User: The target is a DUF2757 domain-containing protein from Actinomycetota, possibly just one domain of it: MNETIRYRCNACGNLTRFDVVRFQRTTEFHHFTTAGKLNVEDQKVLEESIESVACRWCESGVDVVEMRQ

The starting binder is an antibody Fv: VH: EVQLLESGGGLVQPGGSLRLSCAASGFTISSYPMSWVRQAPGKGLEWVSSILRKSGRTYYADSVKGRFTISRDNSKNTLYLQMNSLRAEDTAVYYCARHTSGESDPDPDPVVWGQGTTVTVSS VL: QAVLTQPASLSASPGASASLTCTLRSGFNVGIYLIYWYQQKPGSPPQYLLRYDSDSIKQQGSGVPSRFSGSKDASANAGILLISGLQSEDEADYYCMIYHDDAVVFGGGTKLTVL

A model of the two together, with the target as the first chain:
Amino acid sequence: MNETIRYRCNACGNLTRFDVVRFQRTTEFHHFTTAGKLNVEDQKVLEESIESVACRWCESGVDVVEMRQ
Amino acid sequence: EVQLLESGGGLVQPGGSLRLSCAASGFTISSYPMSWVRQAPGKGLEWVSSILRKSGRTYYADSVKGRFTISRDNSKNTLYLQMNSLRAEDTAVYYCARHTSGESDPDPDPVVWGQGTTVTVSS
Amino acid sequence: QAVLTQPASLSASPGASASLTCTLRSGFNVGIYLIYWYQQKPGSPPQYLLRYDSDSIKQQGSGVPSRFSGSKDASANAGILLISGLQSEDEADYYCMIYHDDAVVFGGGTKLTVL
């Protein structure tokens, strides 16, 4: 189920601008043409996590909350 | 005591340039987001530009993009607004403002204003 | 269309209450915005009064009397600055403000007359 995570900075009130540091581990199939051009195929995200979220205005994550519902 | 003191205003012809300064005391300017906000005679407040505390990212109102540049000199604890290609509609009192840093300490005054400096763009 | 709309003027009697509105444009939900309020007297810079999101997320400025308070009217999509026990020194211009996107957004301001 895909849910949009919405953030709010309670220190300043920013709702729309956040810097998210995300970790992803992926697997890829590399397919070269006979001319040597790389095609990246079958790219899949094996793991993904949010490492940090910071208010872009304050440049701090201390008062950033997730807004549910 | 936290204070902001603007200077550098004056009379300038259309197309001219002017640099405003905002000297900060009682705090370190690079620890807070800073803005310029202007007020034309008899009009309301209009945000002009901001500079962020850590990254130094800058933002501008559409009305000034490409003409104005916000910057700071941390060694002088001073915020600047370089204004180029000035127009009659840029005539205003220009205020600098300090915003909350967003750190865990409750800020009793999350926005602090300077006194203002007057810019008049007239032929 | 302006993001924040304030009436140009409002009058009220000494001792009464004034309710100053800051209406957000359609597409904005006042319920999720932290709304800042400023007072400006002639010839002076603006001064921070208070900010309000909810009764649990609000803050009064230093030295601002408790007769100034914030609230919201969800049906009108508006933030409200309430000034009770009006005094002659409350005669001023009042601005609301929000942070939105990469910008700081002000209302047009309300001139409050105490008569």
């Amino acid at each position: 189920m895909n849910e949009t995570i919405r953030y709010r900075c309670n220190a300043c009130g920013n709702l729309t601008r956040f810097d998210v540091v995300r970790f992803q581990r992926t697997t890829e199939f590399h397919h070269f043409t006979t001319a040597g051009k790389l095609n990246v195929e079958d790219q899949k995200v094996l793991e993904e996590s949010i490492e940090s979220v910071a208010c872009r205005w304050c440049e701090s994550g201390v008062d950033v909350v997730e807004m549910r519902q | 005591e936290v204070q902001l003191l603007e200077s550098g205003g004056g009379l300038v012809q259309p197309g001219g340039s002017l640099r405003l300064s905002c000297a900060a005391s009682g705090f370190t300017i690079s620890s807070y987001p800073m803005s310029w906000v202007r007020q034309a005679p008899g009009k309301g407040l209009e945000w002009v530009s901001s500079i962020l505390r850590k990254s130094g990212r800058t933002y501008y109102a559409d009305s000034v993009k490409g003409r104005f540049t916000i910057s700071r000199d941390n060694s002088k604890n001073t915020l600047y607004l370089q204004m180029n290609s000035l127009r009659a509609e840029d005539t205003a009192v220009y205020y600098c403002a300090r915003h909350t840093s967003g750190e865990s300490d409750p800020d009793p005054d999350p926005v602090v204003w300077g006194q203002g400096t007057t810019v008049t763009v007239s032929s | 269309q302006a993001v924040l709309t304030q009436p140009a003027s409002l009058s009220a009697s000494p001792g009464a209450s004034a309710s100053l509105t800051c209406t957000l444009r359609s597409g904005f939900n006042v319920g999720i915005y932290l709304i800042y309020w400023y007072q400006q007297k002639p010839g002076s810079p603006p001064q921070y009064l208070l900010r309000y999101d909810s009764d649990s997320i609000k803050q009064q400025g230093s030295g601002v009397p408790s007769r100034f308070s914030g609230s919201k009217d969800a049906s009108a999509n508006a933030g409200i600055l309430l000034i009770s026990g009006l005094q002659s020194e409350d005669e001023a211009d009042y601005y609301c403000m929000i942070y939105h996107d990469d910008a700081v957004v002000f209302g047009g301001g309300t001139k409050l007359t105490v008569l």

Where do they meet?

Model: Mostly along the target's loops. The heavy chain (HC) gathers around target W57 to E59, while the light chain (LC) follows target R8 to R17 and also reaches W57. Numbering runs sequentially along each chain. All structures, and all judgments of how a change affects binding, are computed rather than measured.

User: What happens with HC G102S and LC I57L?

Model: HC G102, in CDR-H3, only grazes the target around C58, S60 and D63, and LC I57, in CDR-L2, brushes R8 and N10. The variant ranks better and becomes the current lead. The serine rests against target C58 and D63 and hydrogen-bonds to S60, while the leucine meets N10. Either closer fit could explain the gain.

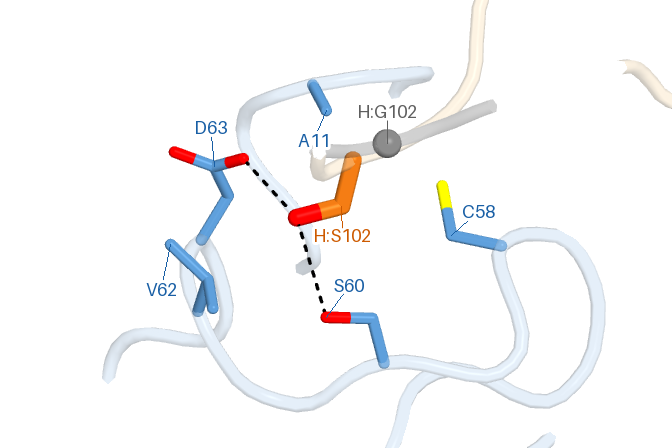
HC G102S is shown near target C58, S60 and D63, with the old residue gray, the new orange and the target blue. Only one of the repeated predictions is pictured each time, with dashes for its possible hydrogen bonds; the text counts only contacts that most of the models share.

User: And HC S101V with LC L57K?

Model: HC S101, in CDR-H3, lies against target C58, and LC L57 against N10. This pair comes out ahead in the prediction and is carried forward. Both new residues keep those partners, while HC E103 gains contact with target N10 and D63, and the LC D101 backbone bonds to N14. Branched valine may steady its loop, though neither substitution is tested alone.

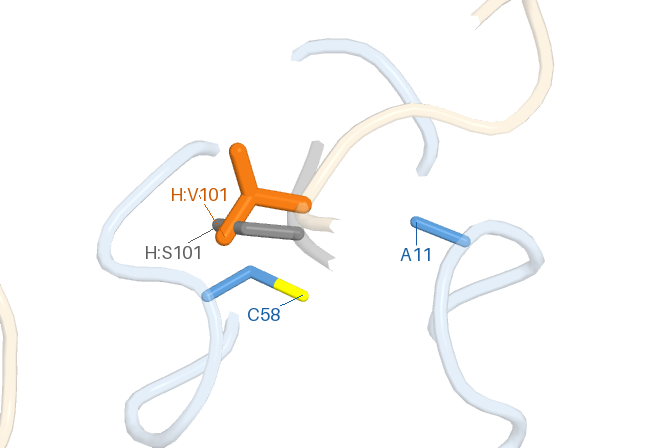
HC S101V is shown with target A11 and C58.

User: What about LC L34A and Y99T?

Model: L34, in CDR-L1, covers target G13, and Y99, in CDR-L3, touches target C12 and W57. The variant ranks far worse. No reliable bound arrangement emerges, so there are no new contacts to interpret. Shrinking both side chains plausibly hollows out the interface.

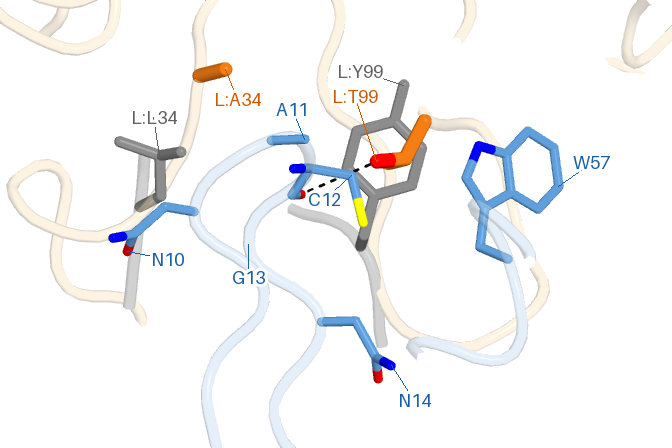
LC Y99T and L34A appear beside target C12, G13 and W57.

User: How do LC I32L and Y99I fare?

Model: I32, in CDR-L1, contacts target L15 and M67 and bonds through its backbone to R8; Y99 spans target C12 and W57. The ranking is about level, so the current lead stays. Leucine gives up only M67, and isoleucine keeps the tyrosine's partners while adding target N14. In this pairing, hydrophobic bulk seems sufficient at LC 99 without an aromatic ring.

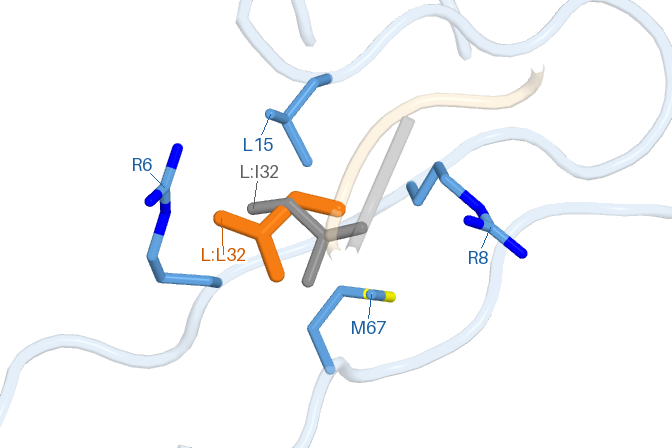
LC I32L is drawn with target R6, R8, L15 and M67.

User: What do LC Y36R and D102I do?

Model: Y36, in CDR-L1, leans on target C12 and hydrogen-bonds to its backbone. D102, in CDR-L3, forms a salt bridge with target R17. The result is a predicted loss. Arginine bonds to the target backbone at A11 and C12, and isoleucine touches R17 and W57, but the salt bridge is gone. Losing that pairing, or burying a new positive charge, may outweigh the added contacts.

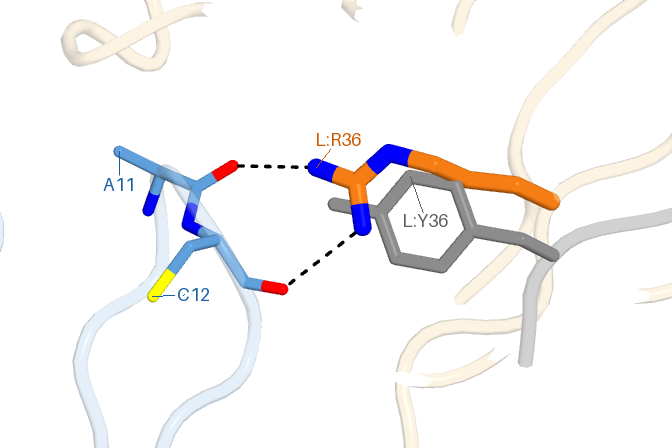
LC Y36R is shown with target A11 and C12.

User: Suppose HC E103P accompanies LC I32L?

Model: HC E103, in CDR-H3, touches target N10 and D63, its backbone bonding to D63 despite their like charges. LC I32 sits against target L15 and M67. This combination ranks lower. Proline contacts target A11 and D63 without the hydrogen bond, and leucine again misses M67. Since I32L also appears in a level variant, proline, which has no backbone NH, is the likelier cause.

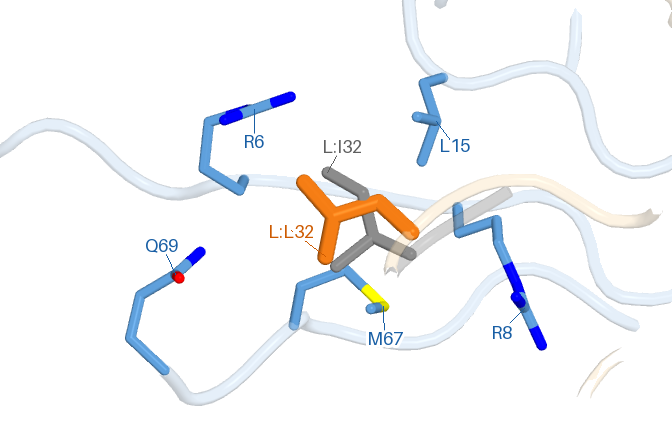
LC I32L appears among target R6, R8, L15, M67 and Q69.

User: What about LC Y33Q and K57L?

Model: Y33, in CDR-L1, rests on target L15, and K57 on target N10. The variant ranks higher and takes over as the current lead. Glutamine only skims target G13 and L15, the restored leucine keeps N10, and LC D101 loses its salt bridge to R17. These contacts do not explain the gain.

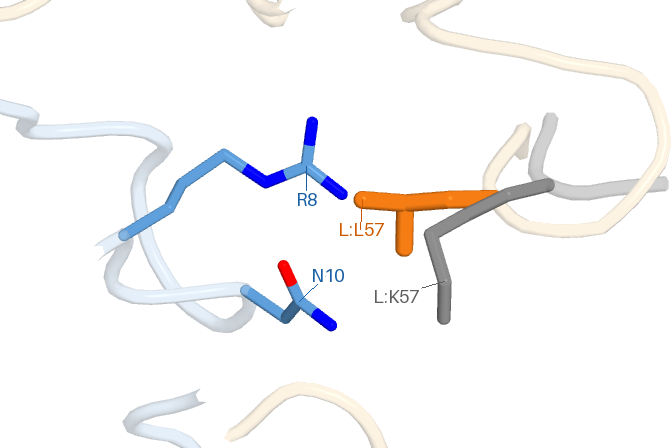
LC K57L is shown with target R8 and N10.

User: And LC Y99E with H100S?

Model: Y99 lies against target C12 and W57, while its CDR-L3 neighbor H100 lightly touches target N14 and T16. The predicted loss is large. Glutamate keeps C12 and hydrogen-bonds to W57, serine makes no lasting contact, and LC D101 loses part of its hydrogen bonding to target N14 and T16. A charge is probably costly where tyrosine and isoleucine fit, although H100S may contribute.

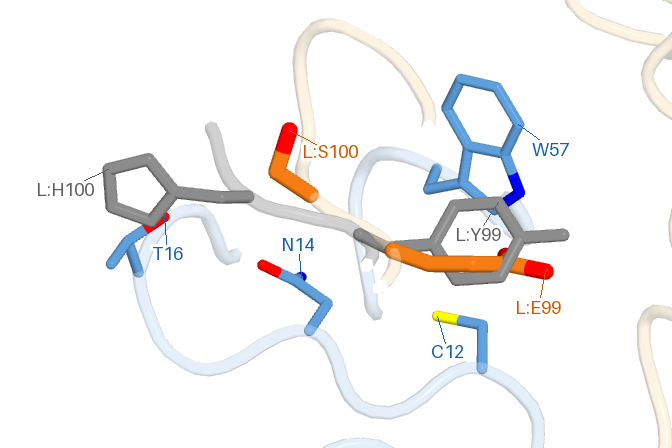
LC Y99E and H100S are drawn with target C12, N14, T16 and W57.

User: How about LC L34F and H100L?

Model: L34 contacts target G13, and H100 grazes target N14 and T16. This variant comes out behind in the prediction. Phenylalanine spreads across target R8, N10, C12 and G13, leucine brushes T16, and LC D101 loses its backbone bond to N14. The ring may crowd the target loop, or replacing histidine may unsettle CDR-L3.

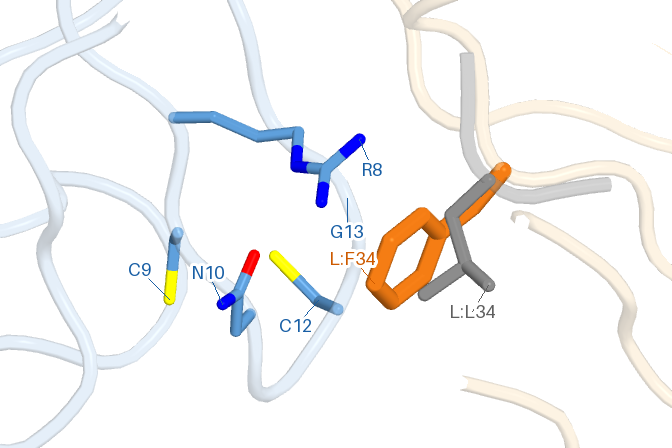
LC L34F appears beside target R8, C9, N10, C12 and G13.

User: What follows from HC S50G and LC R51I?

Model: HC S50, in CDR-H2, touches target W57, and LC R51, in the framework, hydrogen-bonds to the backbone of target A11. The pair ranks worse. Neither replacement keeps a consistent contact with the target. Glycine has no side chain to offer and isoleucine's cannot donate a hydrogen bond, so either could be responsible.

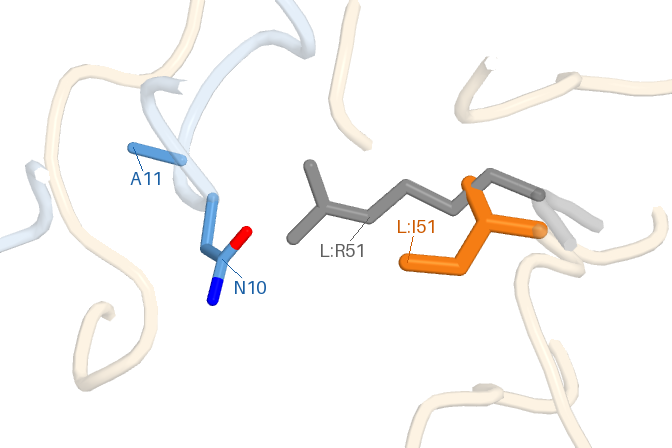
LC R51I is shown with target N10 and A11.

User: And HC S35I with LC D101Q?

Model: HC S35, in CDR-H1, just reaches target W57. LC D101, in CDR-L3, bonds to target N14 and T16 through its backbone and to T16 through its side chain. The variant ranks lower. Isoleucine meets W57 and glutamine lies along target R17, but those hydrogen bonds vanish and LC V104 leaves W57. The new packing apparently fails to repay these losses.

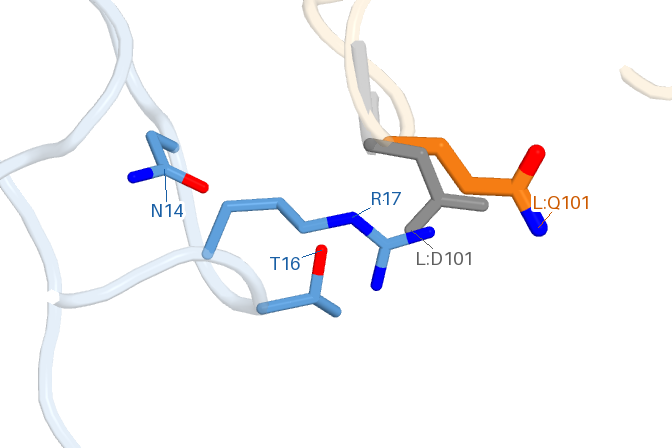
LC D101Q is drawn with target N14, T16 and R17.

User: What about LC Q33W and R51M?

Model: Q33 skims target G13 and L15, while R51 bonds to the target backbone at A11. Together the substitutions give a predicted loss. Tryptophan settles against L15, but methionine finds no stable partner. Both variants that remove this arginine fall behind, suggesting that its hydrogen bond matters, though neither isolates it.

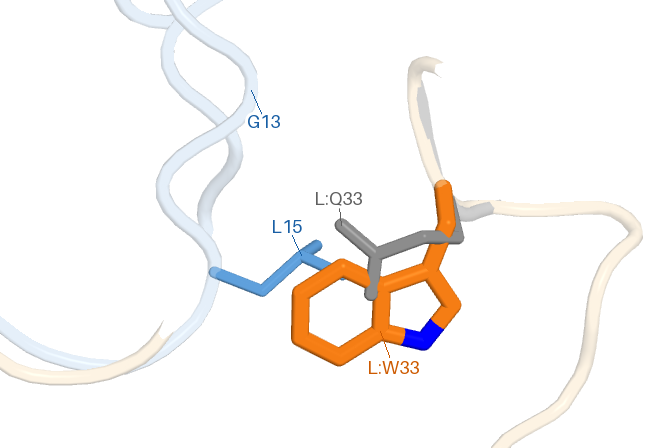
LC Q33W appears with target G13 and L15.

User: How do HC S35I and H99R compare with the current lead?

Model: S35 is at the fringe of target W57, and H99, in CDR-H3, lies against it. The variant ranks worse. Arginine bonds to the W57 backbone, and isoleucine makes no persistent contact this time. HC Y59 gains contact with W57, but HC P33, HC S50 and LC Y99 lose it, so the larger residues probably distort its pocket.

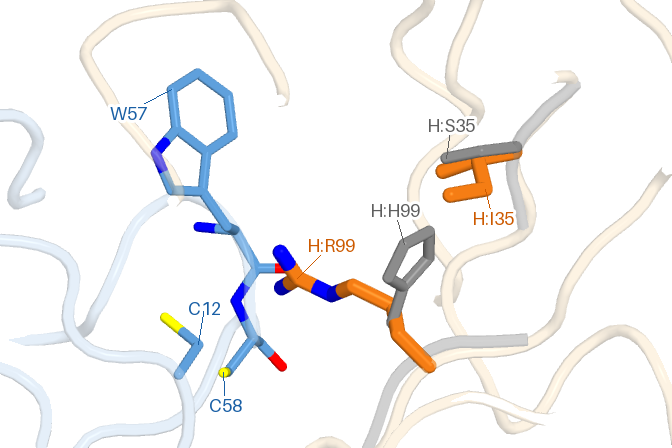
HC H99R and S35I are shown with target C12, W57 and C58.

User: What happens with HC S55K and V101L?

Model: S55, in CDR-H2, hydrogen-bonds to target E59 through backbone and side chain, and V101 touches target C58. The prediction puts this pair behind. Despite its opposite charge, lysine hardly reaches E59. Leucine adds contact with target W57 as HC P33 and H99 lose theirs. Lost hydrogen bonds or crowding could account for the drop.

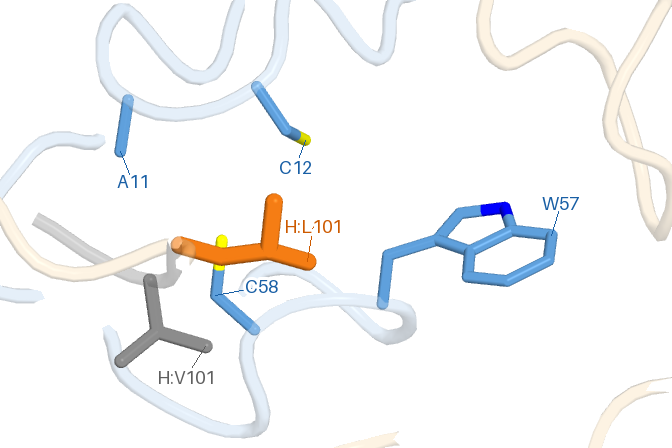
HC V101L is drawn with target A11, C12, W57 and C58.

User: And HC S102K with E103N?

Model: In the current lead, S102 only brushes target A11 and D63, while E103 contacts target N10 and bonds to D63 through its backbone. The ranking is essentially unchanged, and the pair is not kept. Lysine stays peripheral, and asparagine preserves the D63 bond while dropping N10. Set beside the proline variant, this suggests the backbone matters more than the charge at HC 103.

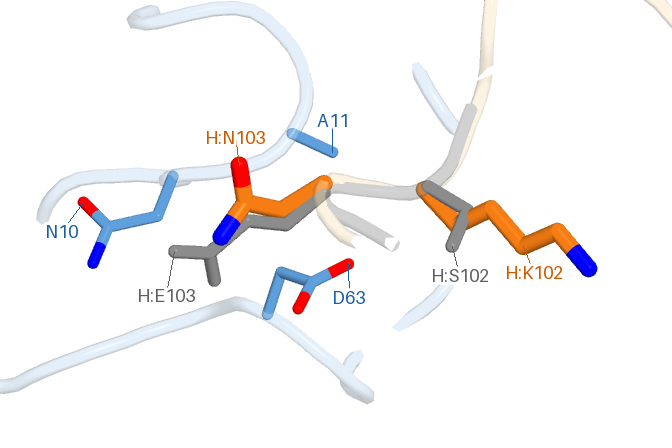
HC E103N and S102K appear beside target N10, A11 and D63.

User: What about HC S50F and S55N?

Model: S50 borders target W57, and S55 bonds to target E59. This variant ranks lower. Asparagine preserves the bonding to E59 and phenylalanine touches W57, but HC P33, HC H99 and LC Y99 all lose that tryptophan. The bulky ring likely pushes it out of position.

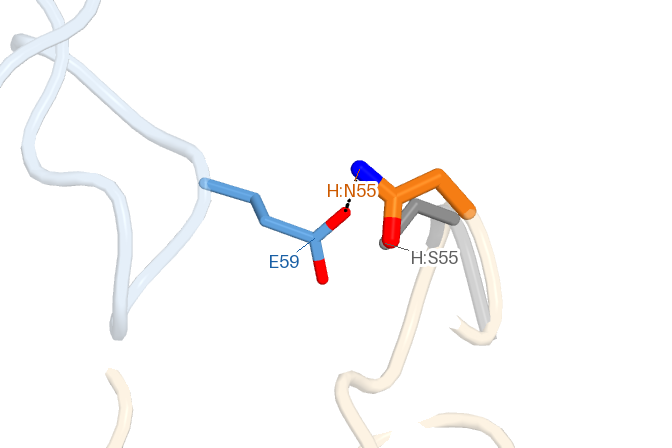
HC S55N is shown with target E59.

User: Which design ranks best overall?

Model: The one carrying HC S101V and G102S with LC Y33Q and I57L: VH: EVQLLESGGGLVQPGGSLRLSCAASGFTISSYPMSWVRQAPGKGLEWVSSILRKSGRTYYADSVKGRFTISRDNSKNTLYLQMNSLRAEDTAVYYCARHTVSESDPDPDPVVWGQGTTVTVSS VL: QAVLTQPASLSASPGASASLTCTLRSGFNVGIQLIYWYQQKPGSPPQYLLRYDSDSLKQQGSGVPSRFSGSKDASANAGILLISGLQSEDEADYYCMIYHDDAVVFGGGTKLTVL

It ranks far better than the start, and its interface is predicted with moderate confidence.

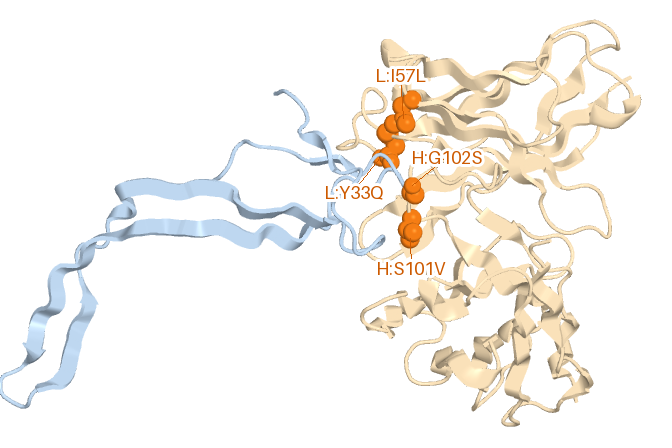
The final complex is shown with the target pale blue, the binder pale orange and side chains that differ from the start as orange spheres.

User: What does this target want from a binder?

Model: Because substitutions come in pairs, preferences at single positions are inferences. The predictions favor a snug pocket for target W57, lined by HC P33, a small HC S50, HC L52, HC H99, LC V104 and a sizeable hydrophobic residue at LC 99. Beside it, they favor hydrogen bonds from HC 53 to 55 to target E59, compact valine at HC 101 against target C58, and an HC 103 backbone free to bond to target D63.

Along the other target loop, they favor LC R51 and Y36 bonding to the backbone of A11 and C12, leucines at LC 34 and 57 against G13 and N10, and aspartates at LC 101 and 102 engaging T16 and R17. They disfavor extra bulk around target W57, charge at LC 99, shrinking LC 34 and 99 together, proline at HC 103, and trading polar anchors for more packing.